Scientist: The target is an EexN family lipoprotein from Enterobacteriaceae.

Target sequence: MKKNIIIVAFISLIGASGCDDKIYDVSYYKDHKEQAIETIKQCKDGSIKDENCKNAKAAIKELNSEKLFKDTLK

Starting nanobody, numbered sequentially along the chain: QWQLVESGGGLVQAGGSLRLSCTASGFPVSSVLIGWYRQTAGNEREWVAFITISGGTYYADSVKGRFTISRDNAKNTVYLQMNSLKPEDTAVYYCAALDYDPGLRLHWGQGTPVTVSS

Here is the predicted structure of the unmutated complex.
């Protein structure tokens, strides 16, 4: 029976509004870049509208600027 | 108009300490990624340390544990505390700030020379 795996997966996606509606900070998203990118996509399509949108965008901007600073004038 | 002015460079014996300052005008230091490069004679500039908008600090491997970057928003100034200095640290030190708008340009100070004698 695969219900538990599917329920956990759907609870992670669907239940995020109930039990997992956390606001992650910029530091978290910098350490979880793939999640930040996914969050930004969900913000663009309107699925997410909370402070996570600002924080995920800020994290990606900060990661990109760090890379640019390190790579400038090589 | 953005300006960065470095100060605090000089001559110091190996094992000694110096504190460099970078005072900005035309923008808040809290609104940019800002840090330090250095250039040794005959070489390209290399990054040393930077502090991000969110306050994260980053260091090149060659200076970790010896250098500390900090930011004073009230004075619009960034500091580089350099401890346990080595002759290899001899360079011209440049303050640099990343301008996100427009074009992601790096703005430079004039440089402050540091000489570490053996």
């Amino acid at each position: 029976m695969k219900k538990n795996i599917i329920i956990v997966a759907f609870i992670s996606l669907i239940g995020a509004s109930g039990c997992d509606d956390k606001i992650y900070d910029v530091s978290y998203y910098k350490d979880h870049k793939e999640q930040a990118i996914e969050t930004i996509k969900q913000c663009k399509d309107g699925s997410i509208k909370d402070e996570n949108c600002k924080n995920a965008k800020a994290a990606i901007k900060e990661l990109n600027s760090e890379k640019l600073f390190k790579d400038t004038l090589k | 108009q953005w300006q960065l002015v470095e100060s605090g460079g000089g001559l110091v014996q190996a094992g000694g300490s110096l504190r460099l300052s970078c005072t900005a005008s035309g923008f808040p230091v809290s609104s940019v990624l800002i840090g330090w490069y250095r250039q040794t004679a005959g070489n390209e500039r290399e990054w040393v340390a930077f502090i991000t908008i969110s306050g994260g600090t980053y260091y090149a491997d060659s200076v970790k544990g010896r250098f500390t970057i900090s930011r004073d928003n009230a004075k619009n100034t960034v500091y580089l505390q350099m401890n346990s200095l080595k002759p290899e640290d001899t360079a011209v030190y440049y303050c640099a700030a990343l301008d996100y708008d427009p074009g992601l340009r790096l703005h430079w100070g004039q440089g402050t020379p540091v000489t570490v004698s053996s």

All structures and binding outcomes here are computed predictions rather than measurements.

What happens on changing the binder's serine 54 to arginine, in CDR2?

Colleague: Predicted affinity stays about the same, so the starting design remains the parent. Ser54 hydrogen-bonds to target Glu62 through both backbone and side chain. The arginine cannot be placed reliably, so why it is tolerated is unclear.

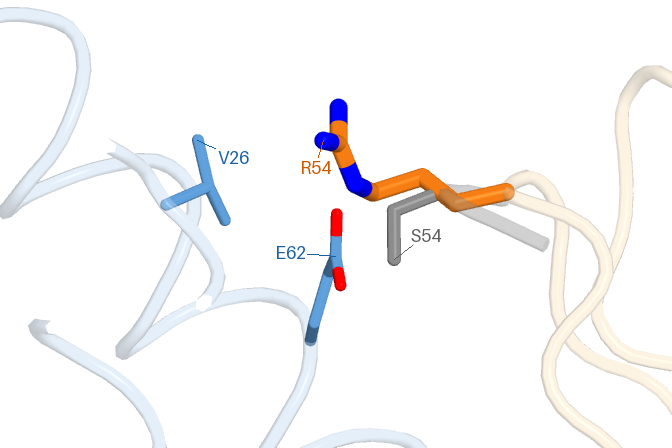
Serine 54 to arginine, with the old side chain gray, the new one orange, and target Val26 and Glu62 blue. In every panel, a dashed line is a polar contact in that particular model; the discussion ignores those that don't recur across predictions.

Scientist: What about threonine 52 and isoleucine 53 to asparagine in CDR2, with framework alanine 96 to glutamine?

Colleague: That mutant is less likely to bind, by the model. In the parent, Thr52 rests against target Glu62 and Glu66, Ile53 grazes Glu62, and Ala96 meets target Phe69. Polar amides may suit that packing poorly, but their positions are uncertain and no single change can be blamed.

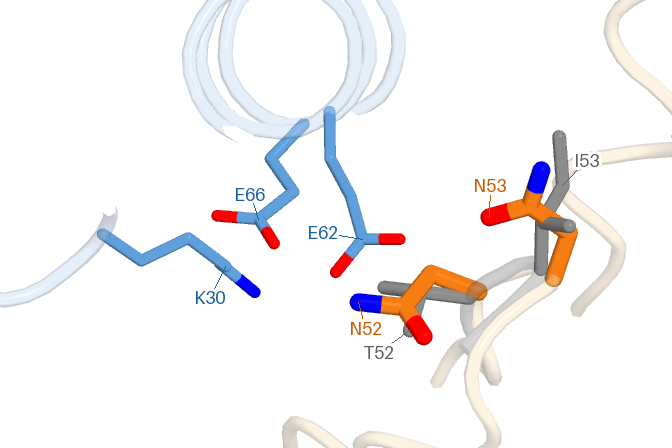
Threonine 52 and isoleucine 53 to asparagine, laid onto the parent's pose beside target Lys30, Glu62 and Glu66.

Scientist: And tyrosine 58 to glutamine, in CDR2?

Colleague: This is expected to enhance affinity, and the mutant becomes the parent. Tyrosine lies against target Glu66 and hydrogen-bonds to it and Lys30. Glutamine bonds to Glu66 and Lys70 instead. Its amide both donates and accepts hydrogen bonds, which plausibly suits an acid and a base one helical turn apart.

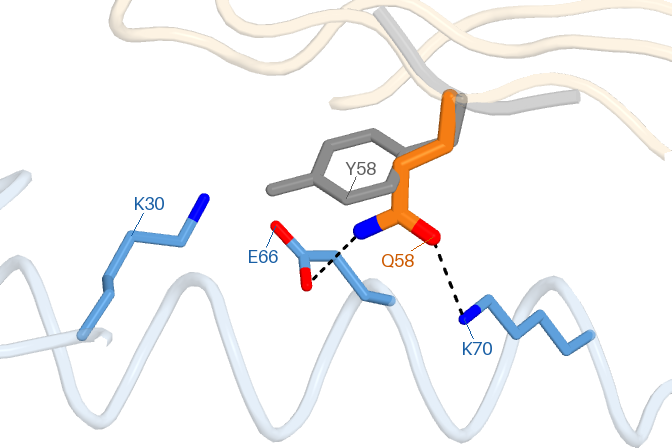
Tyrosine 58 to glutamine, with target Lys30, Glu66 and Lys70.

Scientist: How does glutamine 58 to lysine compare?

Colleague: The model makes binding less likely, so glutamine stays. Lysine has no dependable placement, but it cannot accept a hydrogen bond from target Lys70 and might repel it.

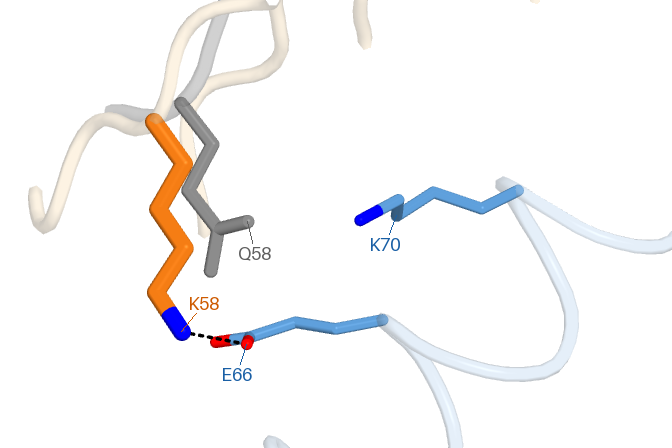
Glutamine 58 to lysine, near target Glu66 and Lys70.

Scientist: In CDR3, what does leucine 104 to proline do?

Colleague: It is expected to enhance affinity and is carried forward. Leucine sits against target Leu68, which proline only brushes. Meanwhile, binder Tyr100 shifts its packing from target Lys61 to Leu68, and binder Tyr37 reaches target Leu73. Proline restricts the backbone, so it may help by shaping the loop.

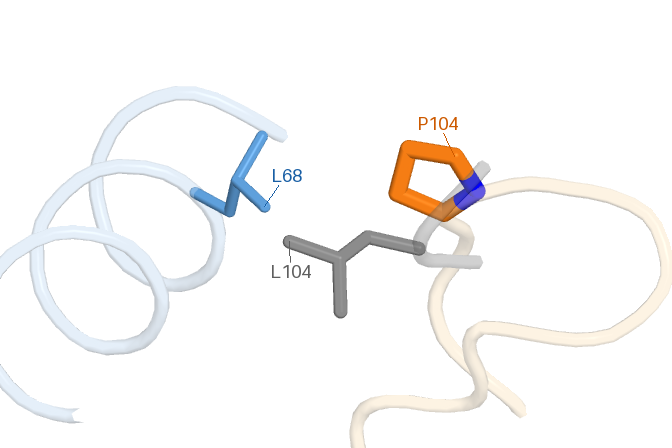
Leucine 104 to proline, beside target Leu68.

Scientist: Suppose we combine isoleucine 53 to phenylalanine, proline 104 to leucine and, also in CDR3, leucine 106 to histidine?

Colleague: Together they are expected to reduce affinity, so the parent stands. Phe53 meets target Glu62, and Leu104 regains target Leu68. His106 touches Leu68 and hydrogen-bonds to target Thr72, but lacks leucine's contact with target Phe69. Losing that contact or the proline could outweigh the additions.

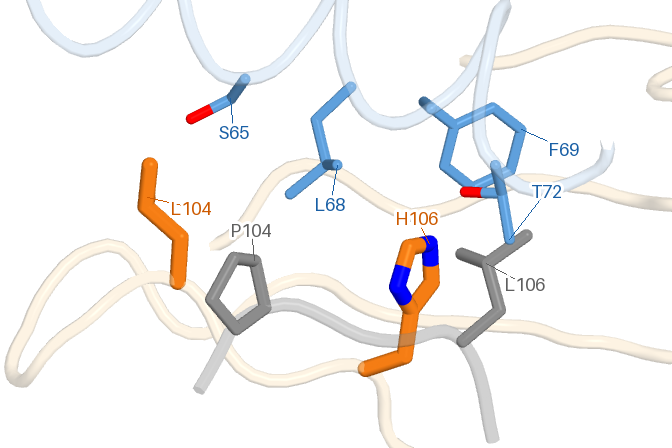
Leucine 106 to histidine and proline 104 to leucine, with target Ser65, Leu68, Phe69 and Thr72.

Scientist: What about serine 54 to aspartate, alanine 96 to tyrosine and leucine 106 to asparagine?

Colleague: This mutant is far less likely to bind, by the model, and its geometry is uncertain. Aspartate could repel target Glu62, serine's hydrogen-bond partner. Tyrosine could crowd target Phe69, while asparagine removes a hydrophobic neighbor of that ring. Their effects cannot be separated here.

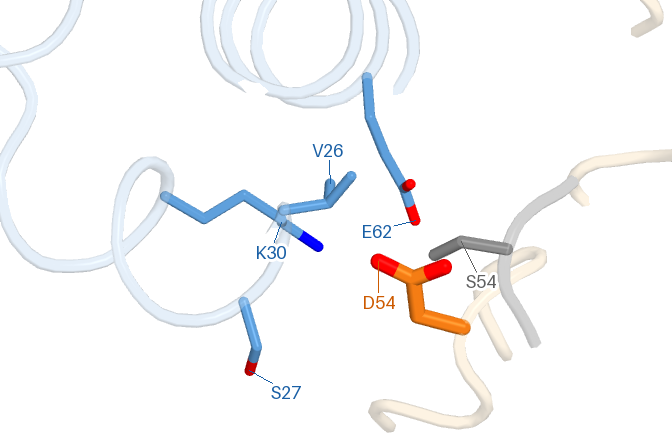
Serine 54 to aspartate, with target Val26, Ser27, Lys30 and Glu62.

Scientist: And leucine 33 to tyrosine in CDR1, with threonine 52 to isoleucine and proline 104 to arginine?

Colleague: A large reduction in affinity is expected. In the parent, Leu33 nestles against target Ser65, Glu66 and Phe69, and Thr52 hydrogen-bonds to target Glu62, which isoleucine's side chain cannot do. Crowding, a lost bond or a looser CDR3 might contribute, but none of the new residues is placed with confidence.

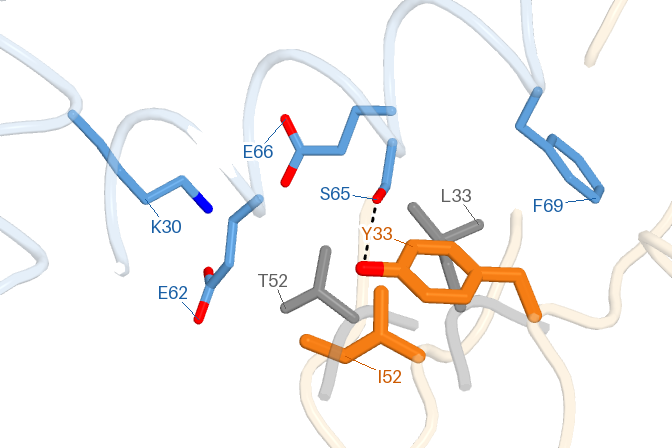
Leucine 33 to tyrosine and threonine 52 to isoleucine, with target Lys30, Glu62, Ser65, Glu66 and Phe69.

Scientist: How does isoleucine 53 to tyrosine fare alone?

Colleague: It is about as likely to bind, by the model, and is not kept. Where isoleucine hardly reaches target Glu62, tyrosine contacts Glu62 and Ser65 and hydrogen-bonds to the latter. Added contacts need not improve a prediction.

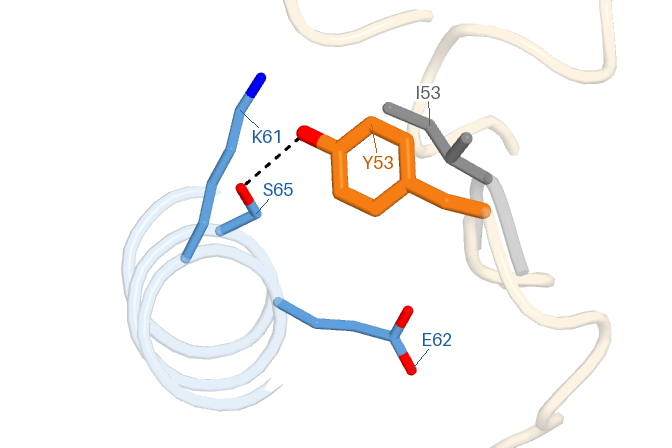
Isoleucine 53 to tyrosine, near target Lys61, Glu62 and Ser65.

Scientist: And leucine 106 to histidine by itself?

Colleague: That is expected to reduce affinity. Histidine keeps touching target Thr72 but loses Phe69, although binder Tyr100 gains packing against target Ser65. The polar ring seems a poor substitute for leucine beside Phe69.

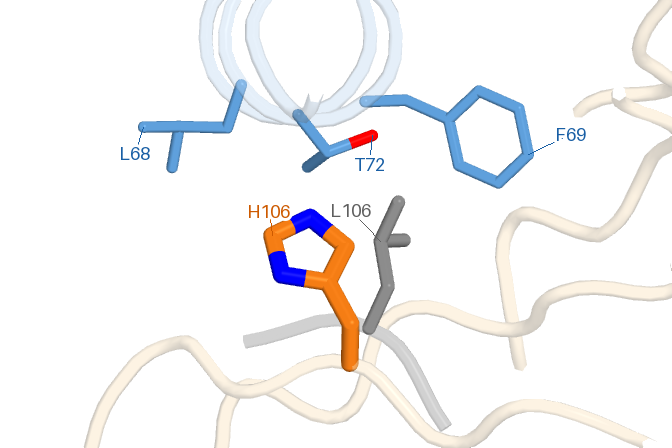
Leucine 106 to histidine, with target Leu68, Phe69 and Thr72.

Scientist: What does proline 104 to tryptophan do?

Colleague: By the model, this mutant is more likely to bind, and it becomes the parent. Proline skims target Leu68, whereas tryptophan spreads over Lys61, Asn64, Ser65 and Leu68. Binder Tyr100 moves its packing from Leu68 to Lys61 and Ser65, and binder Tyr37 loses target Leu73. Broader coverage of the helix probably explains the gain.

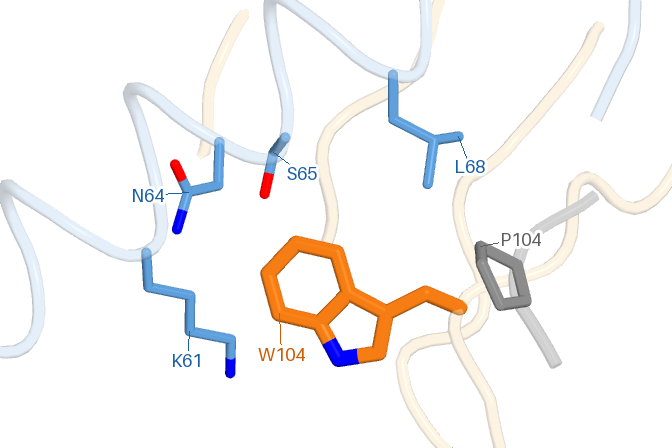
Proline 104 to tryptophan, with target Lys61, Asn64, Ser65 and Leu68.

Scientist: What about phenylalanine 50 to leucine and isoleucine 53 to proline in CDR2, with tryptophan 104 to proline?

Colleague: The combination is expected to enhance affinity, and all three changes carry forward. Leu50 retains phenylalanine's contacts with target Glu66, Phe69 and Lys70. Pro53 settles against target Glu62, and binder Ser54 gains target Val26. Pro104 gives up tryptophan's broad contact, and binder Tyr100 trades packing on target Ser65 for Leu68. Since tryptophan beats proline as a single change, the CDR2 pair may supply the benefit, though neither is isolated.

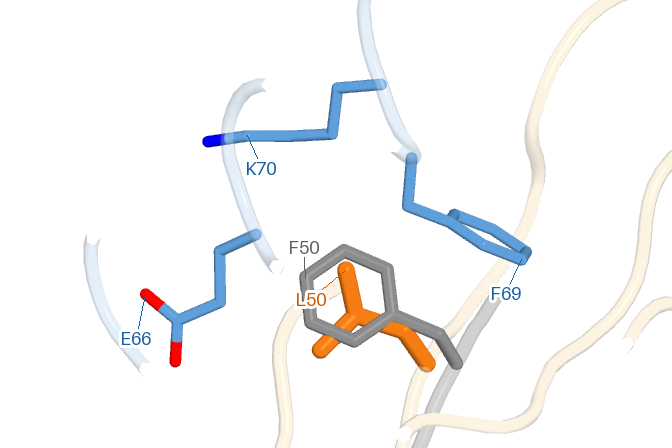
Phenylalanine 50 to leucine, with target Glu66, Phe69 and Lys70.

Scientist: How about leucine 106 to phenylalanine?

Colleague: Binding becomes less likely, by the model. In this parent, leucine touches target Phe69 and Leu73. Phenylalanine keeps only Phe69, and binder Leu50 loses target Lys70. Shape appears to matter here as well as hydrophobicity.

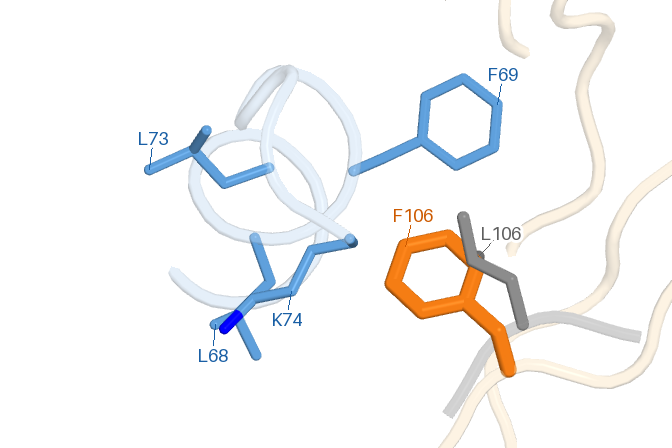
Leucine 106 to phenylalanine, with target Leu68, Phe69, Leu73 and Lys74.

Scientist: And glutamine 58 to glutamate?

Colleague: Expected affinity is essentially unchanged, so glutamine remains. Its two hydrogen bonds give way to a salt bridge with target Lys70 and a like charge near target Glu66. Attraction and repulsion may roughly cancel.

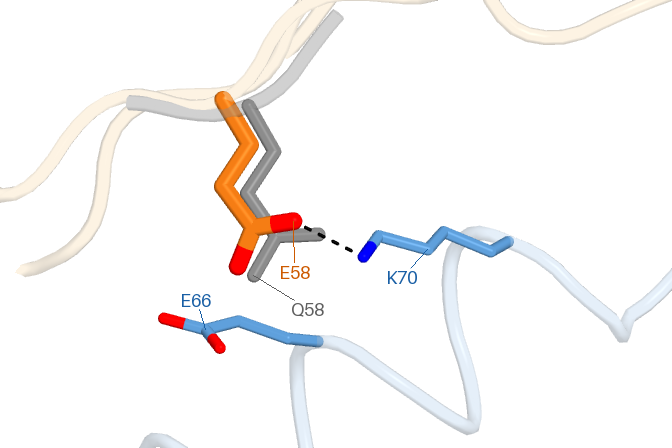
Glutamine 58 to glutamate, near target Glu66 and Lys70.

Scientist: What happens with serine 54 to threonine?

Colleague: It is expected to reduce affinity. Threonine preserves both hydrogen bonds to target Glu62 and the contact with target Val26, and adds packing against Glu62. These contacts do not explain the decline.

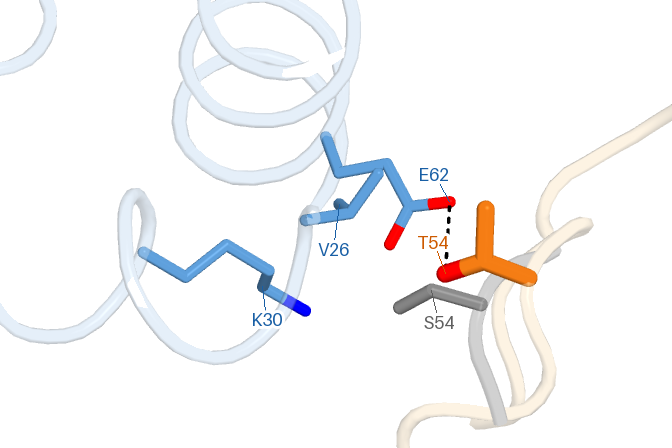
Serine 54 to threonine, with target Val26, Lys30 and Glu62.

Scientist: And alanine 96 to tryptophan?

Colleague: That mutant is far less likely to bind, by the model. Tryptophan still touches target Phe69, but binder Tyr37 loses both its packing there and its hydrogen bond to that residue's backbone. Binder Leu50 also loses target Lys70. The bulky ring probably keeps Phe69 from seating against the framework.

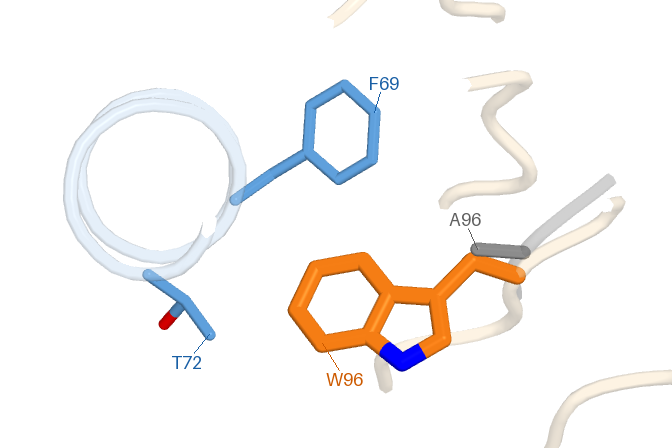
Alanine 96 to tryptophan, beside target Phe69 and Thr72.

Scientist: What about tyrosine 100 to threonine, in CDR3?

Colleague: Reduced affinity is expected, so tyrosine stays. It lies against target Lys61 and Leu68 and hydrogen-bonds to Ser65, while threonine, probably too short, makes no lasting contact. Binder Arg45 and Trp108 pick up target Leu73, apparently without compensating.

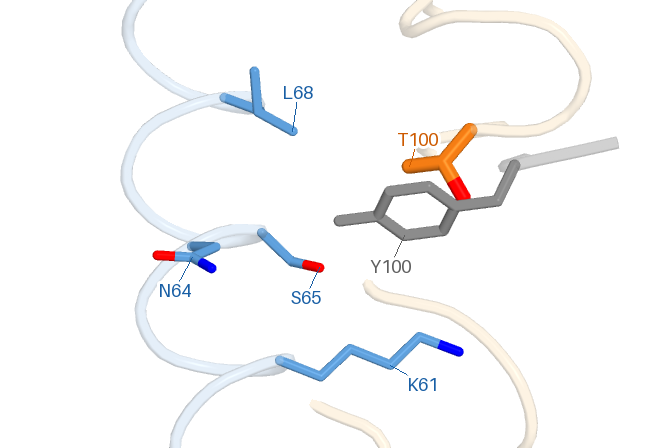
Tyrosine 100 to threonine, with target Lys61, Asn64, Ser65 and Leu68.

Scientist: Which design comes out best overall?

Colleague: The current parent, which the model finds far more likely to bind than the start. It carries phenylalanine 50 to leucine, isoleucine 53 to proline, tyrosine 58 to glutamine and leucine 104 to proline.

Its sequence: QWQLVESGGGLVQAGGSLRLSCTASGFPVSSVLIGWYRQTAGNEREWVALITPSGGTQYADSVKGRFTISRDNAKNTVYLQMNSLKPEDTAVYYCAALDYDPGPRLHWGQGTPVTVSS

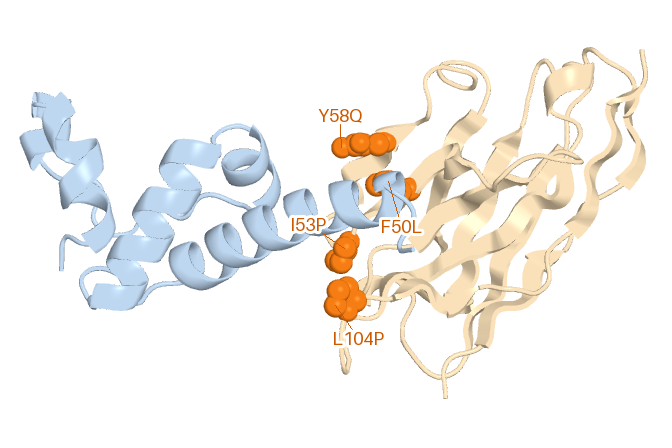
The final complex, with the target pale blue, the binder pale orange and side chains that differ from the start as orange spheres.

Scientist: So what does this target want from a binder?

Colleague: The predictions favor a fitted hydrophobic pocket around target Phe69, built from binder Leu33, Tyr37, Trp47, Leu50, Ala96 and Leu106. Position 96 does best small, and 106 prefers leucine to histidine or phenylalanine.

Along the target's polar surface, they favor hydrogen-bonding side chains: binder Thr52 and Ser54 for Glu62, binder Gln58 for Glu66 and Lys70, and the long aromatic Tyr100 for Ser65. Position 104 admits two solutions, a rigid proline or a broad tryptophan, and 53 tolerates several shapes.

They argue against bulk at 96, lysine at 58, threonine at 54 or 100, and new contacts that come at the cost of the pocket around Phe69.